# Antibody replacements against ribosomal protein uL22

The target is large ribosomal subunit protein uL22 from the Microgenomates group.

Target sequence: MDIIARARSIRISPRKVRLVADGIRNLPLDKALNVLNMTQKRGASVLNAVFKSAIGNAVNNSKKSLDSLKIKGIEVWDGPAIKKFHPSTRGRVHPYKKRSSHIKIILTDDHPSTSSGEKLMKGAERGTKS

Starting antibody Fv, each chain numbered sequentially: VH: EVQLQESGPSLVKPSQTLSLTCSVTGDTSDVFLWSWIRKFPGNKLEYMGYIDQEGGTFYHPSLKSRISITRDTSKNQYYLQLNSVTTEDTATYYCASDPLDVWGAGTTVTVSS VL: DIVLTQSPATLSVTPGDSVSLSCRASQSAYKYLHWYQQKSHESPRLLIKYSNKSVSGIPSRFSGSGSGTDFTLSINSVETEDFGMYFCQQDLLPPYTFGGGTKLEIK

A model of the two together, with the target as the first chain:
Amino acid sequence: MDIIARARSIRISPRKVRLVADGIRNLPLDKALNVLNMTQKRGASVLNAVFKSAIGNAVNNSKKSLDSLKIKGIEVWDGPAIKKFHPSTRGRVHPYKKRSSHIKIILTDDHPSTSSGEKLMKGAERGTKS
Amino acid sequence: EVQLQESGPSLVKPSQTLSLTCSVTGDTSDVFLWSWIRKFPGNKLEYMGYIDQEGGTFYHPSLKSRISITRDTSKNQYYLQLNSVTTEDTATYYCASDPLDVWGAGTTVTVSS
Amino acid sequence: DIVLTQSPATLSVTPGDSVSLSCRASQSAYKYLHWYQQKSHESPRLLIKYSNKSVSGIPSRFSGSGSGTDFTLSINSVETEDFGMYFCQQDLLPPYTFGGGTKLEIK
């Protein structure tokens, strides 16, 4: 059973988010959360918030304990970019892009034979591709 | 920086619906959850619930039958509705960002006949 | 639910004293425990996040420690502006909860 949380168009580059995500995606959930709390990077703060939403969905919808949850996946996609300009330093405009990310966190309960009723709730489906 | 301001009625009669608005200004690029919290007389704080970037909500179980948190992203506003209020809902209501590092000024709501 | 128990309920001190405020969780909150200050007629103000991480704009005399179930907020050399209420809050497991508060008052 999969529990999903998403964040869309978050103003941080996908590369910065993936750097943090790659460091935690294969860890047990409790260790991943500890690493996020110890990491002094904006990508860790972003992922931490999305993880809290995923844990909230799991606890509310399936009444599972934190200990029963595992990270099934962390997906990071390119979001829309916004063209921006630096203030003039020589009377000229310097264009640049502000990138964004779409983030999807998938948690799983390791008991697939527990209840068929839970399969009918939110079959949240195919992740968004950018 | 993010700035939040609550608005709504200061007096509501029992059995009515309490409706509050959180107006947000500033850079919200790092905010993923918008929360409502209330402080009762006697300095007790209760986390009421949140709304996330996808419009997903969490509600405190004791409020789940009466509470609704919604948003209007075009106005950058977040709304709290609490149905069927009683005098026990008298409190100061806050909206806040996640983590709870930026809070509105709070609005005091009295439920009385 | 994770119940947070703060002690003492009231702490009377003279400016310049160093103090420690306790928050005990009924089950592990890992490091998802935050400290807030609330003065009269003001909104809560975040002091420490994730047990021991500093917050920009908060004086260095405030520090936090702990993990799991036992957490401490320390104020080194209390100043007159520090008097007020202090709350701990956990956001590991919904419903998120606050402690009952510790009142820091002048002796």

All structures and binding effects here are model predictions, so experiments might show otherwise.

## Heavy-chain glutamate 54 to aspartate, light-chain tyrosine 30 to leucine

In CDR-H2, Glu54 lies against target Arg6 and Arg8, forming a salt bridge with Arg8. In CDR-L1, Tyr30 touches target Asp30, Leu33 and Leu66.

Predicted engagement is comparable to the baseline, the best design so far, which remains the starting antibody. Asp54 keeps only the salt bridge, and Leu30 only the Leu33 contact. Opposing effects could be cancelling.

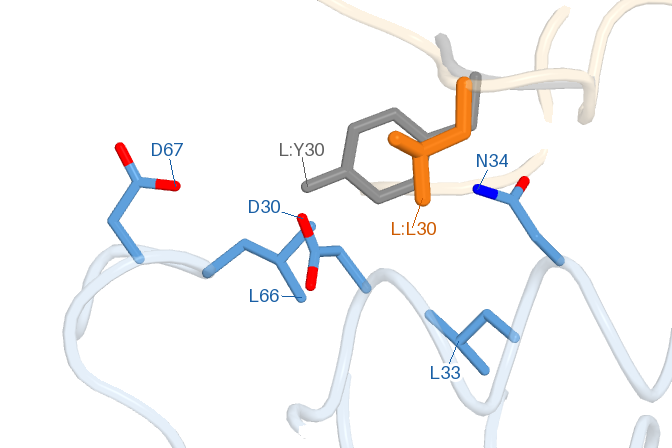
Light-chain tyrosine 30 (gray) to leucine (orange), with target residues including Asp30, Leu33 and Leu66 (blue). Only one of the repeated predictions is pictured each time, with dashes for its possible hydrogen bonds; only those that persist from model to model count as bonds in the text.

## Heavy-chain tyrosine 50 to phenylalanine, light-chain tyrosine 50 to arginine

Heavy-chain Tyr50 (CDR-H2) grazes target Lys52, Ser53 and Gly56. Light-chain Tyr50 (CDR-L2) rests on target Asn37 and hydrogen-bonds to Asn48.

The pair leaves predicted binding about where it was, and the baseline stands. Phe50 meets Ser53, while Arg50 bonds to Gln40 and the Asn37 backbone, perhaps compensating for losing Asn48.

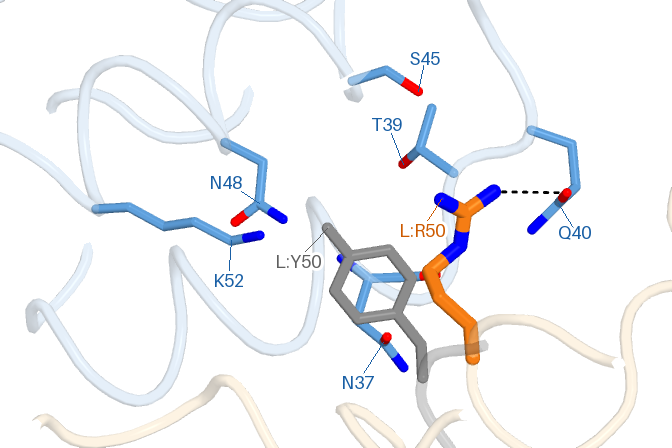
Light-chain tyrosine 50 to arginine, near target Asn37, Gln40 and Asn48.

## Heavy-chain tyrosine 50 to serine

This replacement removes the ring that grazes the target helix.

The model estimates little change in binding, so Tyr50 stays. Ser50 has no steady contact, though nearby heavy-chain backbone bonds to target Asn60 and Asn61. The ring seems to contribute little.

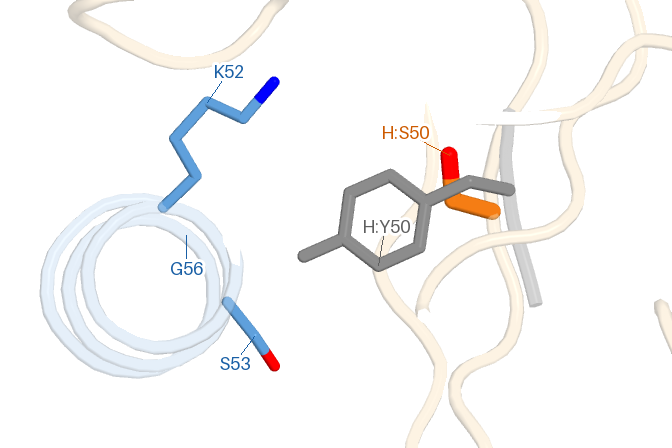
Heavy-chain tyrosine 50 to serine, near target Lys52, Ser53 and Gly56.

## Light-chain tyrosine 30 to leucine

The tyrosine touching target Asp30, Leu33 and Leu66 now changes alone.

Predicted engagement improves, and this variant becomes the baseline. Leu30 keeps Asp30 and Leu33, and the heavy-chain Thr57 backbone gains a hydrogen bond to target Asn60. A compact hydrophobic group may fit better beside Leu33, and Asp54 may have masked that benefit earlier.

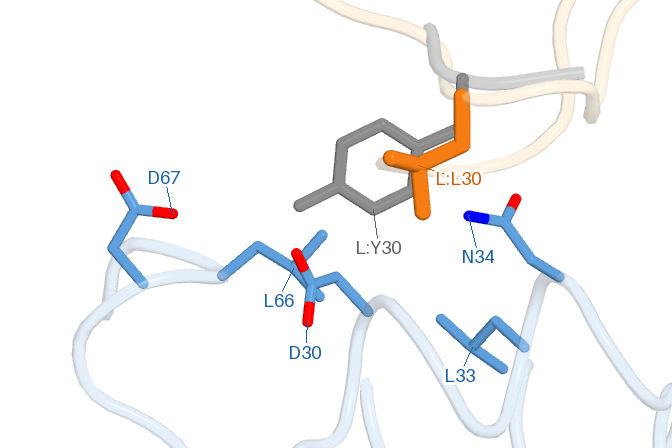
Light-chain tyrosine 30 to leucine, near target Asp30, Leu33 and Leu66.

## Light-chain proline 94 to leucine

Pro94, in CDR-L3, sits against the target helix at Gly56.

The replacement shifts predicted binding very unfavorably and is discarded. Leu94 adds contact with target Asn60, but heavy-chain Asp52 and Thr57 lose their hydrogen bonds to Ser53 and Asn60. Proline's rigidity probably helps seat the neighboring loops.

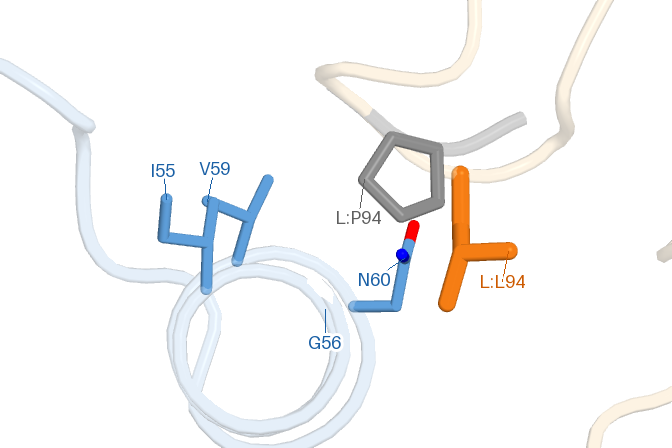
Light-chain proline 94 to leucine, near target Gly56 and Asn60.

## Heavy-chain glutamate 54 to aspartate, light-chain lysine 53 to phenylalanine

Glu54 pairs with target Arg8, while Lys53, in CDR-L2, touches target Met38.

The model estimates weaker binding, and both are dropped. Phe53 spreads across target Asn37, Met38 and Gln40, but the shorter Asp54 loses the salt bridge. That loss is a plausible cause, although the effects cannot be separated.

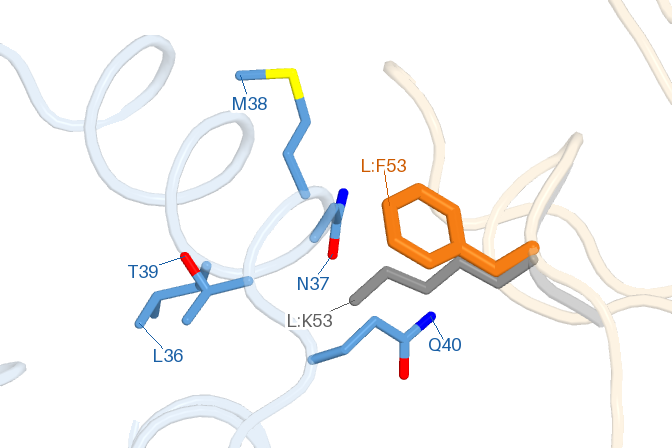
Light-chain lysine 53 to phenylalanine, near target Asn37, Met38 and Gln40.

## Light-chain leucine 30 to phenylalanine and lysine 53 to arginine

Leu30 contacts target Asp30 and Leu33, and Lys53 contacts Met38.

Predicted engagement falls, so the baseline holds. Phe30 trades Leu33 for Leu66, Arg53 reaches Gln40 and the Asn37 backbone, and heavy-chain Thr57 loses its Asn60 bond. A ring may suit position 30 less well, but either replacement could be responsible.

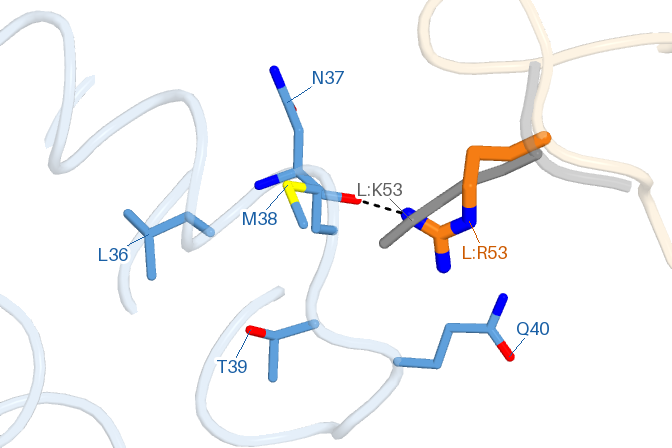
Light-chain lysine 53 to arginine, near target Asn37, Met38 and Gln40.

## Light-chain leucine 92 to methionine

Leu92, in CDR-L3, makes a hydrophobic contact with target Leu66.

Predicted binding shifts sharply for the worse, and leucine stays. Met92 still touches Leu66, so the contacts do not explain the loss.

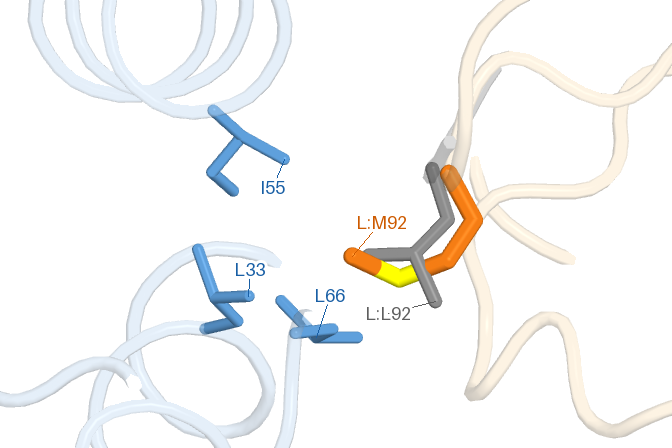
Light-chain leucine 92 to methionine, near target Leu33, Ile55 and Leu66.

## Light-chain tyrosine 32 to glutamine

Tyr32, in CDR-L1, covers target Leu33, Asn37, Asn48 and Lys52, hydrogen-bonding to Asn48.

The model estimates stronger binding, making this the new baseline. Gln32 keeps the Asn37 contact and Asn48 bond, while heavy-chain Leu33 and light-chain Tyr96 now meet Lys52. The slimmer amide likely suits the asparagines and lets other residues close around the lysine.

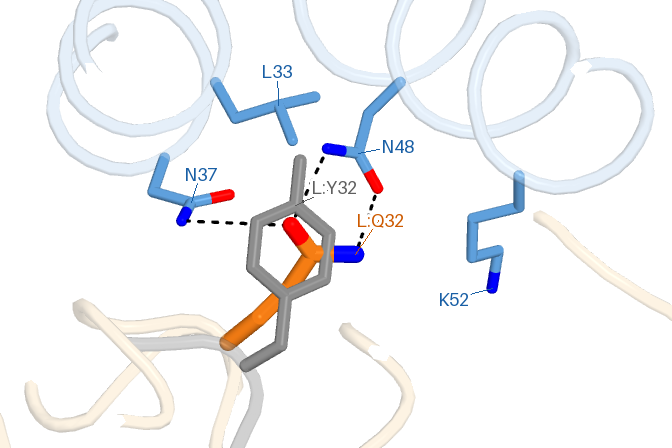
Light-chain tyrosine 32 to glutamine, near target Asn37, Asn48 and Lys52.

## Heavy-chain valine 31 to aspartate

Val31, in CDR-H1, only brushes target Ile10.

Predicted engagement is reduced, and valine is retained. Asp31 finds no steady partner, heavy-chain Phe32 loses target Arg6, and light-chain Gln32 loses its packing on Asn37. The cost may therefore be indirect.

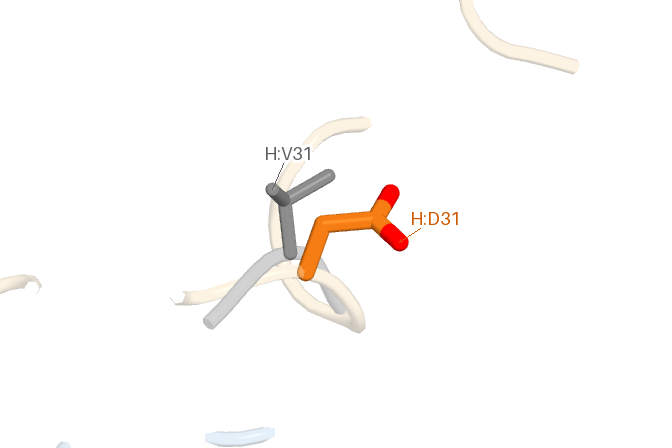
Heavy-chain valine 31 to aspartate, with no target residue close enough to draw.

## Heavy-chain glutamine 53 to phenylalanine, light-chain lysine 53 to glutamine

Heavy-chain Gln53 (CDR-H2) hydrogen-bonds to the backbone of target Arg8. Light-chain Lys53 touches target Met38 and Gln40.

Together they shift predicted binding favorably, and both join the baseline. Phe53 lies on target Ile10, heavy-chain Phe32 moves onto Ile10 and Val46, and light-chain Gln53 bonds to the Asn37 backbone. Covering a hydrophobic patch could help, as could removing a positive charge near a basic target, but neither replacement is tested alone.

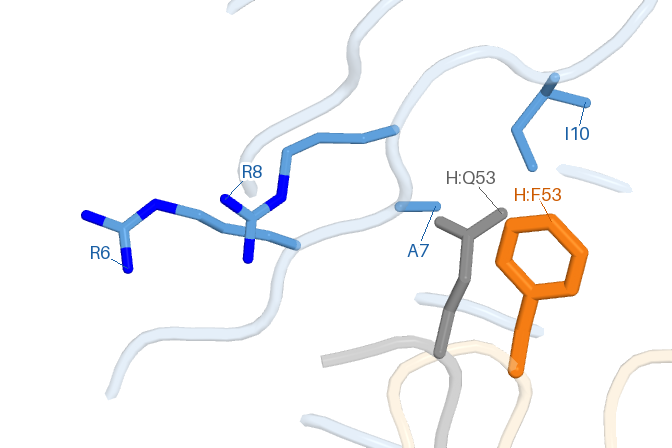
Heavy-chain glutamine 53 to phenylalanine, near target Arg8 and Ile10.

## Light-chain tyrosine 96 to phenylalanine

Tyr96, in CDR-L3, rests against target Lys52.

The model estimates essentially unchanged binding, so tyrosine remains. Phe96 keeps the contact, suggesting the hydroxyl is dispensable.

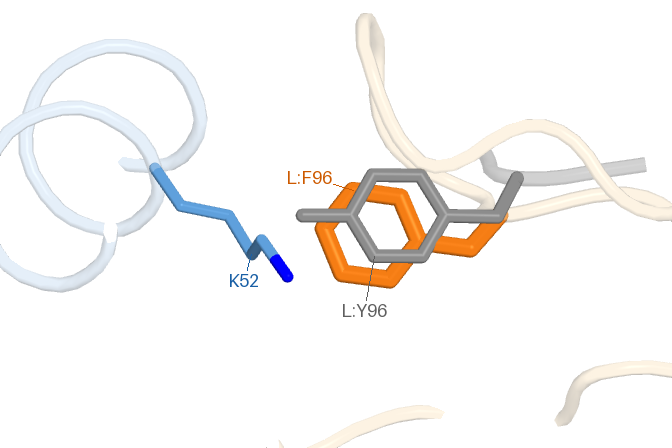
Light-chain tyrosine 96 to phenylalanine, beside target Lys52.

## Light-chain alanine 29 to valine

Ala29, in CDR-L1, has no consistent target contact.

Predicted engagement matches the baseline, which is kept. Val29 also stays clear of the target, so its extra bulk apparently matters little.

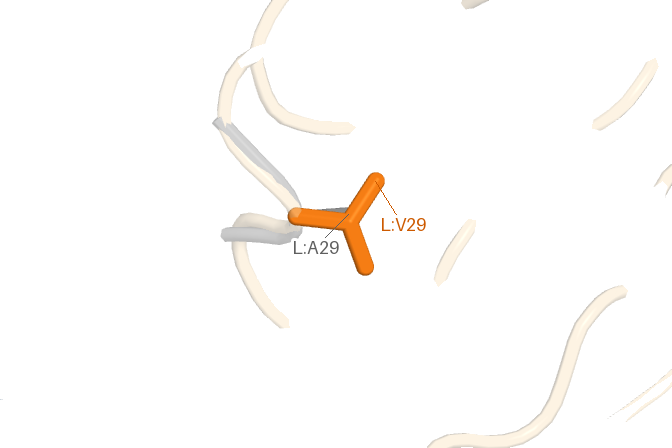
Light-chain alanine 29 to valine, with no target residue close enough to draw.

## Heavy-chain aspartate 30 to asparagine

Asp30, in CDR-H1, forms a salt bridge with target Arg42.

Predicted binding stays roughly level, and aspartate is retained. Asn30 hydrogen-bonds to Arg42, so a neutral polar partner seems sufficient.

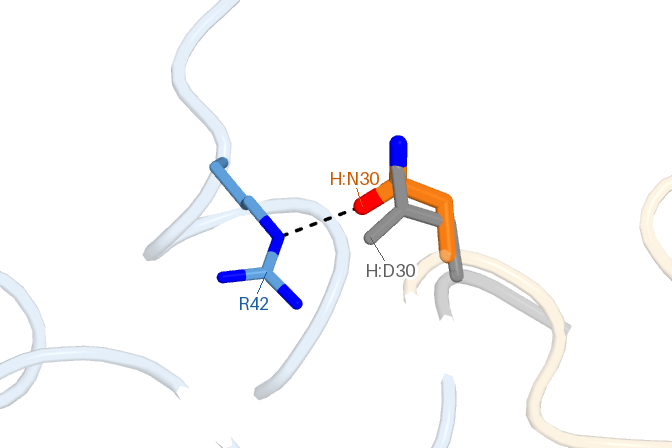
Heavy-chain aspartate 30 to asparagine, beside target Arg42.

## Heavy-chain valine 31 to aspartate, light-chain leucine 93 to isoleucine

Val31 now lacks steady target contact, while Leu93, in CDR-L3, touches target Leu66.

The model estimates similar binding, and neither is adopted. Asp31 remains unpaired and Ile93 keeps Leu66. Either aspartate costs less in this baseline or isoleucine offsets it.

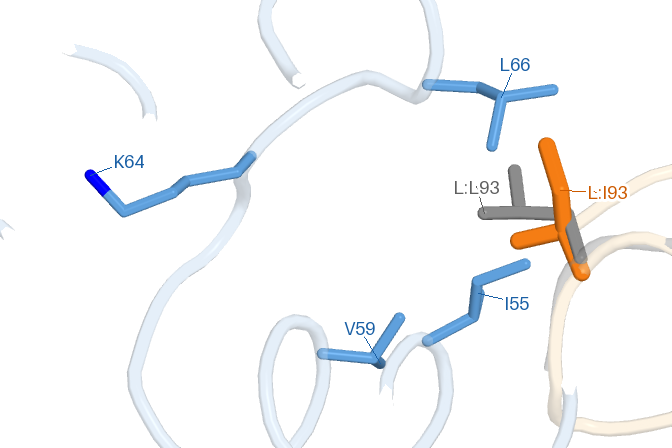
Light-chain leucine 93 to isoleucine, near target Val59 and Leu66.

## Light-chain tyrosine 96 to isoleucine

An aliphatic side chain replaces the ring lying against target Lys52.

Predicted engagement drops steeply, and tyrosine stays. Ile96 hardly reaches Lys52, and hydrogen bonds from heavy-chain Glu54 to the Arg8 backbone and light-chain Gln32 to Asn37 disappear. Since phenylalanine is tolerated, an aromatic face against the lysine is probably what counts.

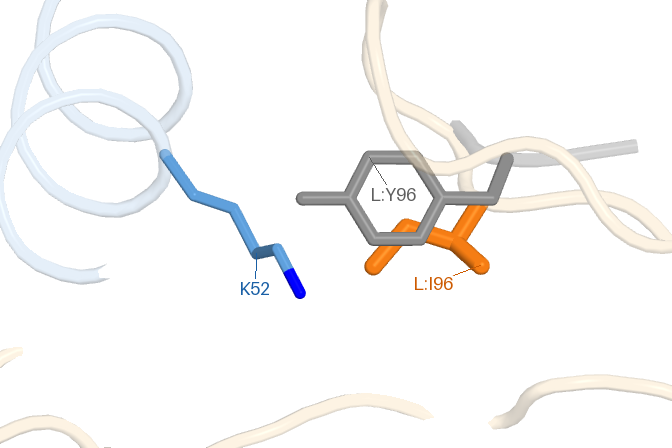
Light-chain tyrosine 96 to isoleucine, beside target Lys52.

## Heavy-chain leucine 100 to glycine, light-chain proline 94 to valine

Leu100, in CDR-H3, makes no steady target contact. Pro94 now touches target Ile55.

The pair shifts predicted binding very unfavorably and is discarded. Val94 meets target Gly56 and Val59, which heavy-chain Phe58 loses. This echoes leucine at 94, although Gly100 could also loosen CDR-H3 without touching the target.

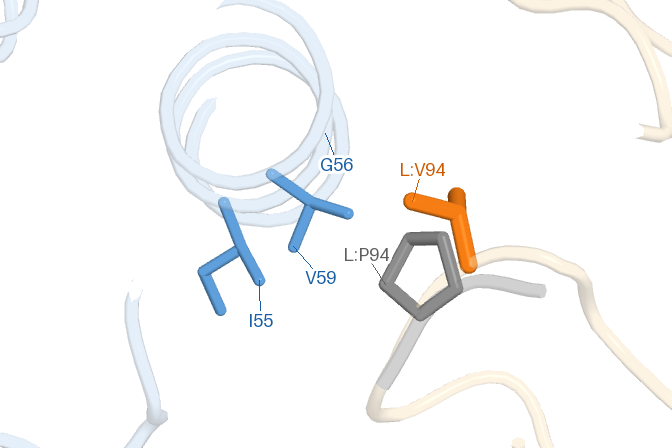
Light-chain proline 94 to valine, near target Ile55, Gly56 and Val59.

## What the predictions favor against uL22

The best design carries heavy-chain Phe53 and light-chain Leu30, Gln32 and Gln53. It is predicted to bind far better than the start, with a confidently modelled interface.

Final sequence: VH: EVQLQESGPSLVKPSQTLSLTCSVTGDTSDVFLWSWIRKFPGNKLEYMGYIDFEGGTFYHPSLKSRISITRDTSKNQYYLQLNSVTTEDTATYYCASDPLDVWGAGTTVTVSS VL: DIVLTQSPATLSVTPGDSVSLSCRASQSALKQLHWYQQKSHESPRLLIKYSNQSVSGIPSRFSGSGSGTDFTLSINSVETEDFGMYFCQQDLLPPYTFGGGTKLEIK

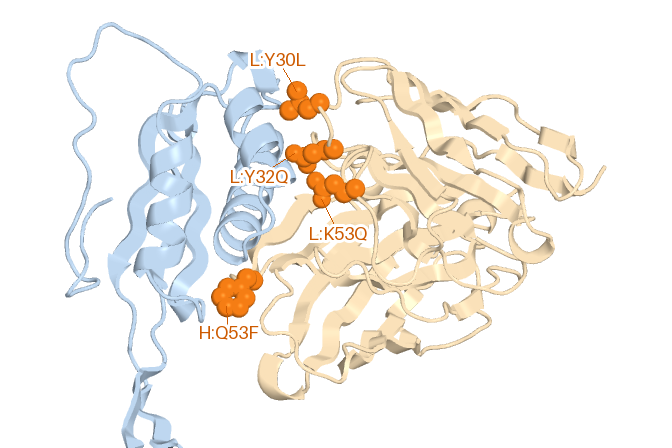
The final complex, with the target pale blue, the antibody pale orange and replaced side chains as orange spheres.

The predictions favor surrounding target Lys52 with acidic heavy-chain Asp98 and light-chain Asp91, hydrophobic heavy-chain Leu33, and an aromatic ring at light-chain 96. Target Asn37 and Asn48 suit hydrogen-bonding partners, here light-chain Gln32, Tyr50 and Gln53. Target Arg8 is reached more reliably by glutamate than aspartate at heavy-chain 54, while Arg42 accepts an acid or an amide at heavy-chain 30.

Hydrophobic contacts complete the modelled interface. Heavy-chain Phe32 and Phe53 cover target Ile10, and heavy-chain Phe58 lies along Gly56, Val59 and Asn60. Light-chain Leu30 meets target Leu33, and light-chain Leu92 and Leu93 meet Leu66.

In the light chain, the predictions argue against replacing Pro94, using methionine at 92, losing the ring at 96, or restoring tyrosine at 30 or 32. More contacts at one position need not mean better predicted binding, so judge each replacement by what happens to its neighbors too.